# Swaps in an antibody Fv against a Bacillales IrrE N-terminal-like domain-containing protein

Target, an IrrE N-terminal-like domain-containing protein from Bacillales: MKKESLDLVVRELLERSGSLVDIKLESHFPGNRIAGGKYSMGTHTVTLYMEEIKNQCLQLFSSAERFLDYFTVVFAHELGHAEDQELEELANYLDTCLTEQERCLTALKIEENAWAFAEKLLPDMDKVFMQKIIYHSLKPYREQLQMEPA

Starting Fv (H: heavy, L: light, target residues unprefixed, each chain numbered sequentially): VH: QVQLVQSGGEVKKPGASVKVSCKASGYTFTDYGISWVRQAPGQGLEWMGWILPNSGFTNYEQKFQGRVTMTTDTSTGTAYMELRSLTSDDTAVYYCARLRKYYARSRLLVVMDVWGQGTTVTVSS VL: DIQLTQSPDSLAVSLGERATINCKSSQSLLDDDTEINLLAWYQQKPGQPPKLLIYWASLRHSGVPDRFSGSGSGTDFTLTISSLQAEDVAVYYCQQSLSRPLTFGGGTKVDIK

Here is the predicted structure of the unmutated complex.
């Protein structure tokens, strides 16, 4: 994927959202976790991990031809975390002694808030494409809570 | 000439709402944001939030979340700020300001470069 | 939230003398990628809206006289009026735009001595 196409997506979503986050594009997520993106509250930074995003796109759609759209959706999701005014409170709640159910419900709320923002930010995104990504993102939480998928 | 002209002052009772208008002229309205800032009598400046006319996205300061609604009418180049459930602590001069945006190296930079004349809102019983 | 602390709260300066206003930030306002300090200075005369003087710590806004200058980096910033004029009687505010919420300093009132 050309760097100029990625820069245009970054510019467009920042200008549409008004987010003041700092954006970093890196090749690989450091450490043991597999993540396409991360929002760091302390530095107000969104980091996108290009190889993880490519691999996730391949796993979910059996092709990388939609890579730029997949990147756009992952980025919008991370902007959703950055712009979520409940995030600090919800994250602090996760740090307390909670039951596994309460922990899972809280994690689900954090992710649902981010996806609601992403859907608002991307009104022209292929709805089927986007709903498949959201479904698979939320599935682990909903299965742990014995909830029907949306 | 870039200009922001605000609606006139208002006197309100506690529990009421107020809607302040800000008419922009002299520039392409959708290329810039509109920020709202207030100043209580004898006090400093307090940022309330902004709206981006091209996308309709808003960002509100946390203390106003749930009580404030910012909107625009792009056909007239006018921004609006509605503040609900007023108390005496909301007595202030309310300013709109044009929010200039710069994109630089994967981040957005913002400057409030032109201000309206202000709208005095007095909340008293 | 980024807190901005201005000093002094007020000062009186003779016409033609230098006025110096300080602003201290609770965290660095320097953006590493752009090397821009995201601090602005505003002048507010009695009964008037704020007026932008300086942005990005040191750039004068269009139409602002040369006697106004901004300096500093990171957490410590200064607005200098090199030769105070009668029309410079105002309250001066610093403001950061590094992160939301946008925040202002408490203001510094400048008077003629």

All structures and outcomes below were computed by a predictive model, and none was measured.

1. The first mutant combined H:L108F in CDR-H3 with L:S99N in CDR-L3. H:L108 had packed against E15, G18 and L20, while L:S99 only grazed L20. Benchmarked against the starting template, the mutant ranked lower for predicted binding. H:F108 kept only G18, and L:N99 lay against H44. A rigid ring may have fitted this helix-to-loop turn less well than leucine, though neither swap was tested alone.

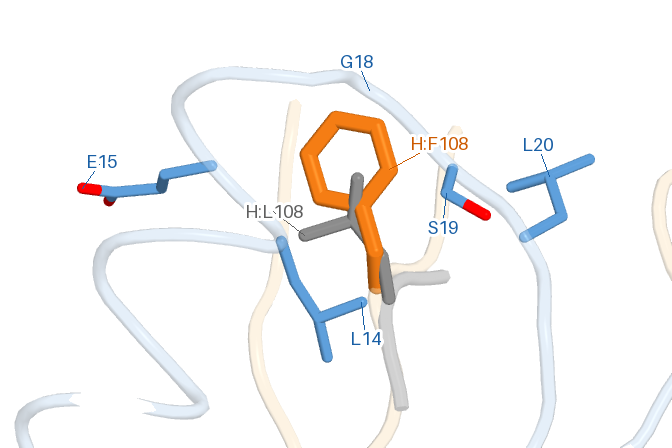
H:L108F near E15, G18 and L20, with the old side chain gray, the new one orange and target residues blue. In every panel, a dashed line is a polar contact in that particular model; the discussion ignores those that don't recur across predictions.

2. H:Y103D and H:S106D put two acids into CDR-H3. H:Y103 had rested on V10, R11 and L14 of a target helix, and H:S106 had packed on the strand residue I23, their backbones hydrogen-bonded. It seemed that the pair left predicted affinity far lower. The model could not place the antibody with confidence. Carboxylates are costly to bury against greasy side chains, which may explain the loss.

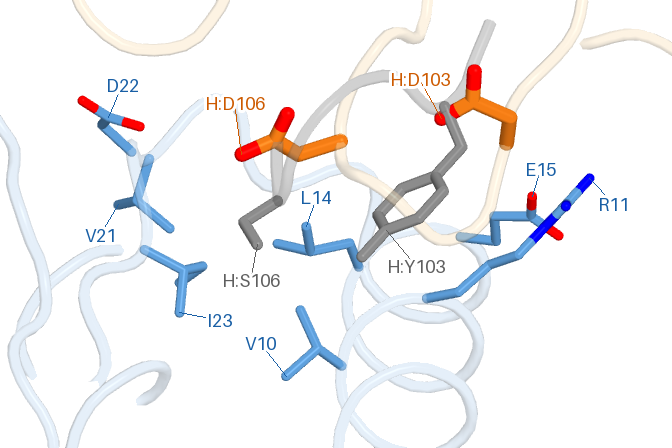
H:Y103D and H:S106D laid onto the earlier pose, near V10, R11, L14 and I23.

3. H:S106E replaced the same serine beside I23, while L:S97R replaced a CDR-L3 residue that brushed L20. The thing to know about this mutant was that it greatly weakened the modelled interaction. H:E106 gave up I23, packed on V10 and formed a salt bridge with K3, but sat near the like-charged D7. L:R97 still only brushed L20. Losing the strand contact and approaching D7 may have outweighed the salt bridge, although the light-chain swap could also have contributed.

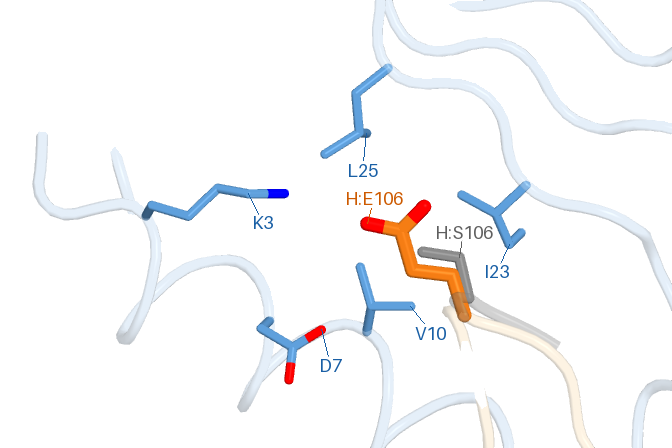
H:S106E with K3, D7, V10, I23 and L25.

4. H:Y103V shrank the side chain lying on V10, R11 and L14. Set against the template, this mutant ranked higher for predicted binding, and it became the new template. H:V103 packed on R11, L14 and E15, and L:R100 gained a hydrogen bond to the G18 backbone. Some contacts went, including the backbone bond between H:S106 and I23. A compact hydrophobic residue probably let the loop settle more comfortably on the helix.

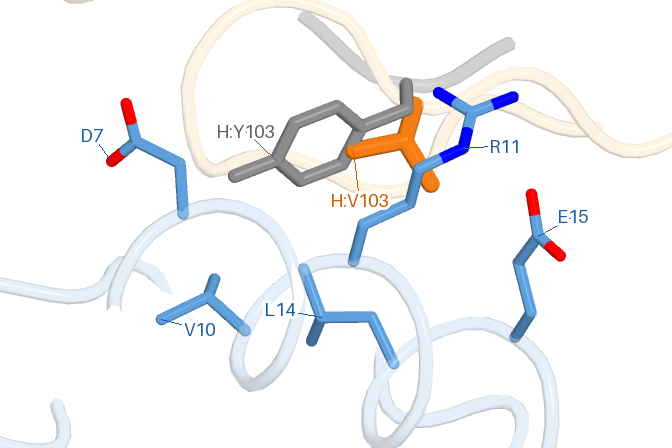
H:Y103V with V10, R11, L14 and E15.

5. L:L98W enlarged a CDR-L3 residue that made only glancing contact with L20. The swap appeared to leave predicted affinity lower, and it was dropped. The tryptophan merely skimmed L20 and D22, so its large ring found little to pack against. These contacts did not explain the decline.

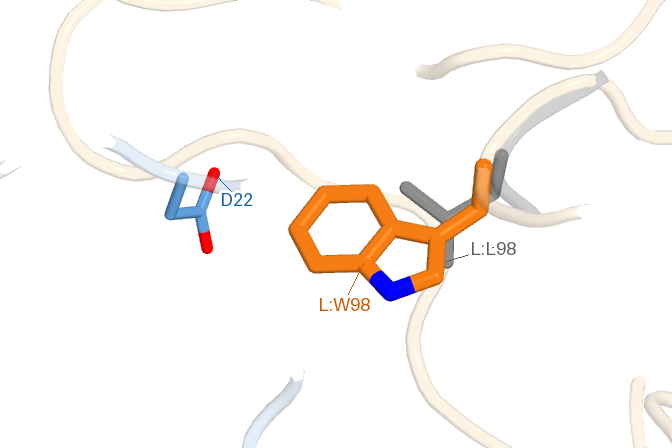
L:L98W near D22.

6. H:S55E in CDR-H2 came with H:S106R. H:S55 had packed on R16 and hydrogen-bonded to its backbone, and H:S106 had packed on I23. The main point was that the pair strengthened the predicted interaction, so both swaps joined H:Y103V in the template. H:E55 traded the backbone bond for a salt bridge with R16, and H:R106 stretched across V10, I23 and L25. Elsewhere, H:F57 regained contact with S17 and H:K101 reached E15. Charge pairing and the long aliphatic stem of arginine were both plausible gains, but their shares could not be separated.

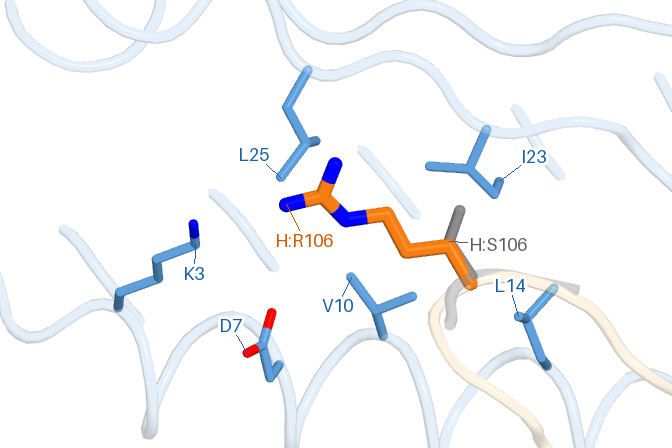
H:S106R with D7, V10, I23 and L25.

7. H:E55G removed the salt-bridge partner of R16, and H:L108P replaced the leucine now resting on L14, G18 and L20. Compared with the template, the mutant ranked far lower for predicted binding. H:G55 just grazed K120, and H:P108 shifted to S19 and L20. H:W50 lost G18, and H:R107 lost its hydrogen bond to the L20 backbone, though H:R106 gained a salt bridge with D7. Glycine cannot pair charges and proline restricts a loop's backbone, so either could have done the damage.

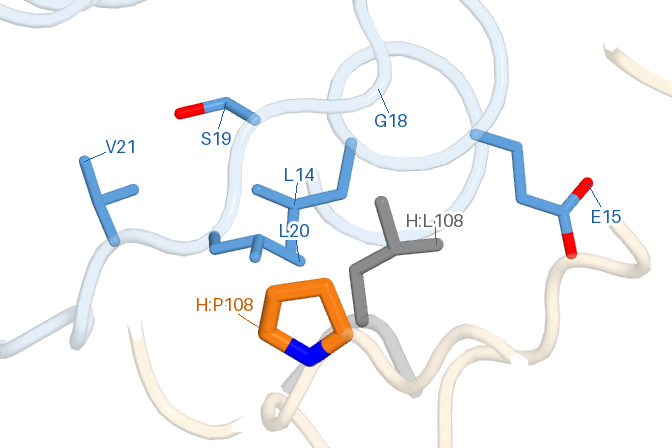
H:L108P with L14, G18, S19 and L20.

8. H:F57D and H:R106N altered two broad packing contacts. H:F57, in CDR-H2, had lain against S17, F117, K120 and L121, and H:R106 against V10, I23 and L25. Together the swaps appeared to leave predicted affinity much lower. No reliable binding pose emerged. Short polar side chains probably covered these largely hydrophobic patches poorly, but the blame could not be divided.

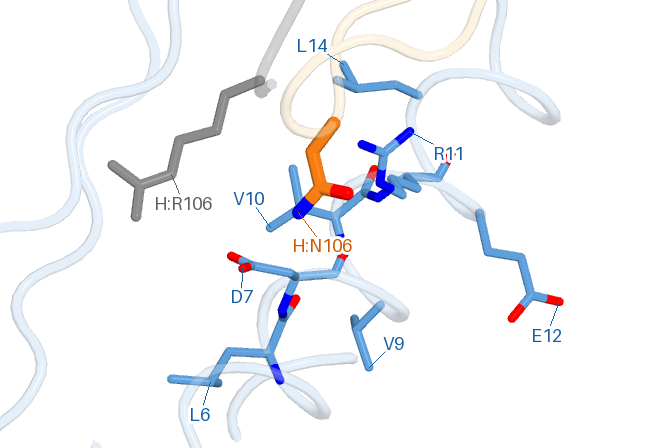
H:R106N laid onto the earlier pose, near D7, V10 and L14.

9. H:V103Y restored the original tyrosine, alongside L:D32S in CDR-L1. H:V103 had packed on R11 and L14, with a backbone hydrogen bond to R11, whereas L:D32 had no steady contact with the target. What mattered was that this combination sharply weakened the modelled interaction. The antibody's placement became uncertain, leaving no new contacts to interpret. The returning bulk at H:103 was one suspect, but this mutant could not distinguish the two swaps.

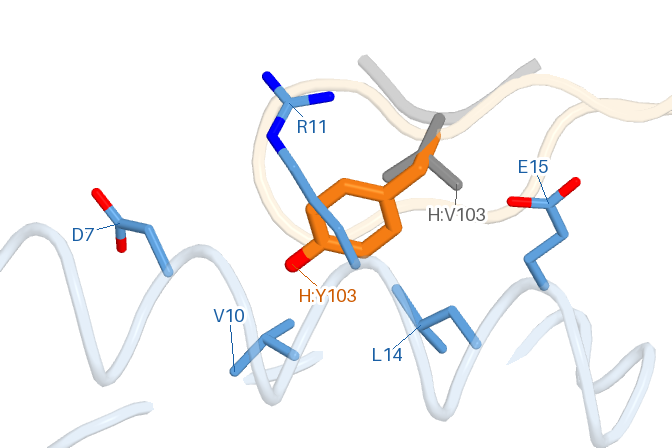
H:V103Y laid onto the earlier pose, near V10, R11, L14 and E15.

10. H:V103Y was then made alone, again replacing the valine on R11 and L14. Benchmarked against the template, it ranked lower for predicted binding. The tyrosine reached V10 as well, but the backbone bond to R11 disappeared, as did the contacts of H:F57 with S17, H:K101 with E15 and L:R100 with G18. The larger ring seemed to gain local packing at its neighbours' expense. The drop was smaller than in mutant 9, suggesting that L:D32S had added to that loss.

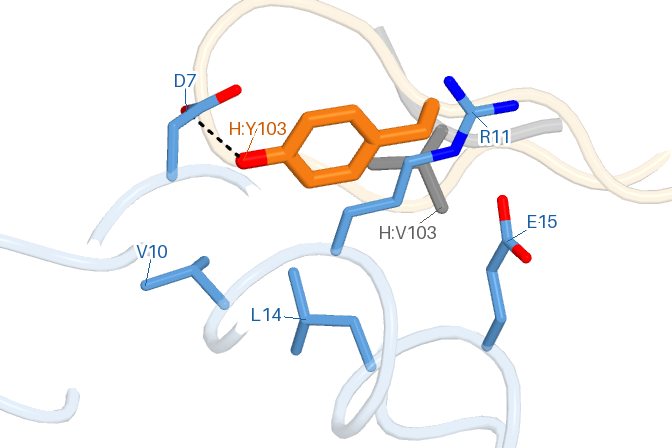
H:V103Y with V10, R11, L14 and E15.

11. H:V103Y was next paired with L:D33N. The valine had sat on R11 and L14, while L:D33, in CDR-L1, made no persistent target contact in this template. It seemed that these swaps left predicted affinity far lower. The model settled on no trustworthy pose. Since tyrosine alone had cost less, L:D33N probably contributed, for reasons the contacts did not reveal.

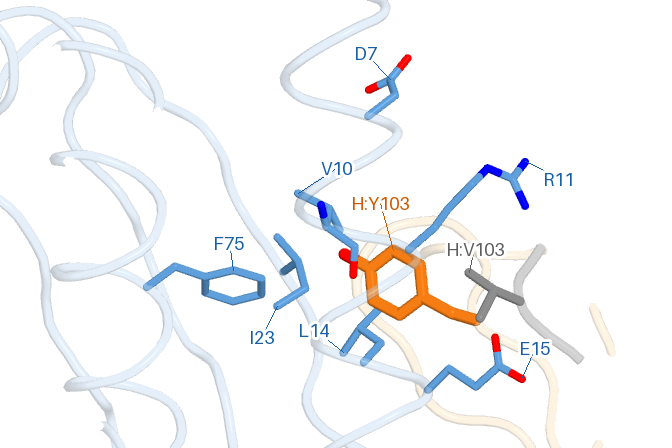
H:V103Y laid onto the earlier pose, near V10, R11, L14 and I23.

12. H:R107I changed a CDR-H3 arginine that packed on L20, hydrogen-bonded to its backbone and formed a salt bridge with D22. The thing to know about this swap was that it severely weakened the predicted interaction. The complex could no longer be modelled with confidence. Isoleucine offers hydrophobic surface, but its side chain has neither charge nor hydrogen-bond donors, so the arginine's polar contacts were probably important anchors.

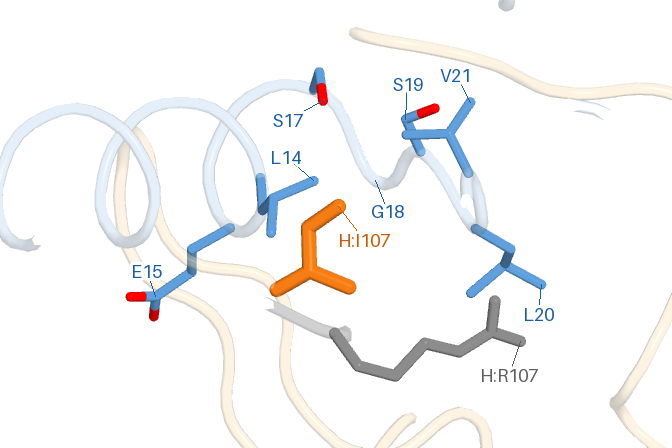
H:R107I laid onto the earlier pose, near G18, S19, L20 and V21.

13. L:D32S and L:D33N together neutralized two CDR-L1 acids, neither in steady contact with the target. Next to the template, the mutant ranked far lower for predicted binding. The new residues also stayed clear of the target, yet the pose shifted: H:W50 lost G18, H:E55 lost its salt bridge with R16, and H:F57 lost F117. Direct contacts could not account for this. The aspartates may have shaped their own loop or helped position the arginine-rich CDR-H3.

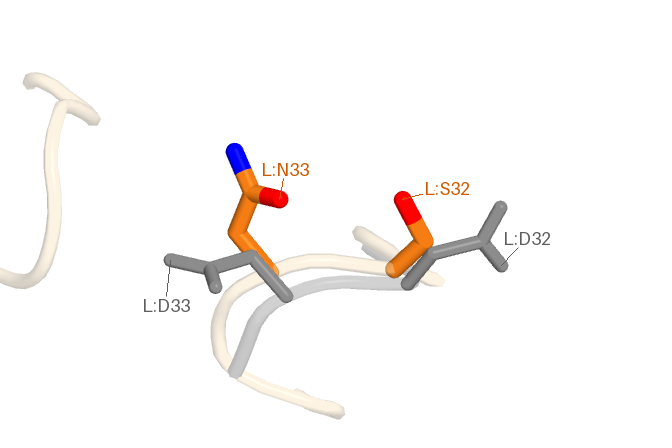
L:D32S and L:D33N, with the old binder laid onto the new pose and no target residue close enough to draw.

14. H:L108T put a smaller, polar residue in place of the leucine on L14, G18 and L20. The swap appeared to leave predicted affinity lower, and the template stood. H:T108 kept G18 and L20 and hydrogen-bonded to the S19 backbone, but no longer reached L14. H:W50 and L:R100 both lost G18. The new bond apparently did not repay the lost fit, consistent with the earlier phenylalanine and proline mutants.

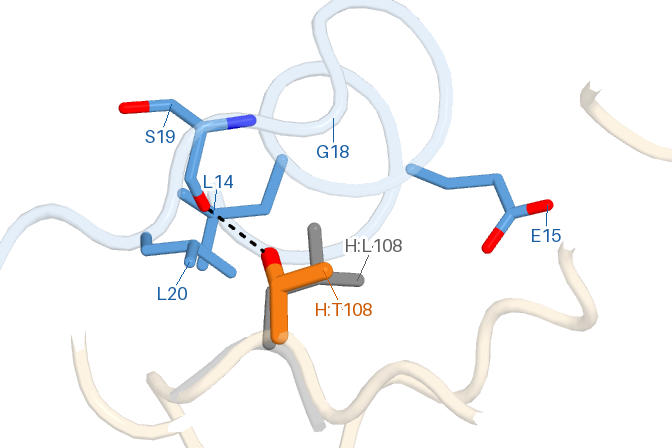
H:L108T with L14, G18, S19 and L20.

The best design overall was mutant 6, carrying H:S55E, H:Y103V and H:S106R. Its interface was modelled with confidence, and it ranked far above the start for predicted binding.

Final sequence: VH: QVQLVQSGGEVKKPGASVKVSCKASGYTFTDYGISWVRQAPGQGLEWMGWILPNEGFTNYEQKFQGRVTMTTDTSTGTAYMELRSLTSDDTAVYYCARLRKYVARRRLLVVMDVWGQGTTVTVSS VL: DIQLTQSPDSLAVSLGERATINCKSSQSLLDDDTEINLLAWYQQKPGQPPKLLIYWASLRHSGVPDRFSGSGSGTDFTLTISSLQAEDVAVYYCQQSLSRPLTFGGGTKVDIK

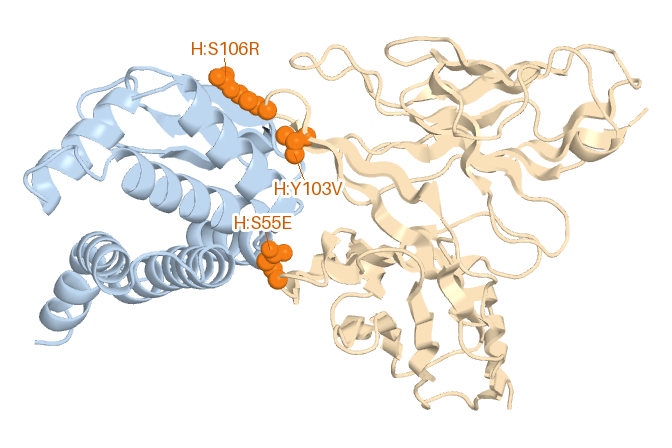
The whole final complex, with the target pale blue, the binder pale orange and side chains that differ from the start as orange spheres.

For this target, the predictions favored a binder that gripped the V10 to L25 stretch, mainly through CDR-H3. They preferred compact valine at H:103 on R11 and L14, leucine at H:108 on L14, G18 and L20, and arginine at H:107 to engage the L20 backbone and D22. Glutamate at H:55 opposite R16 and long-stemmed arginine at H:106 across V10, I23 and L25 were favored as a pair. H:F57 supplied aromatic packing on F117 and L121, while H:W50 on G18 and L20 and the salt bridge from L:R100 to E83 added support, although those last two positions were never varied.

The predictions disfavored tyrosine at H:103, tryptophan at L:98, and the loss of H:R107 or H:L108. Mutants with acids at H:57, H:103 or H:106 also fared poorly, always alongside a second swap. Finally, the predictions favored keeping L:D32 and L:D33, even though neither steadily touched the target.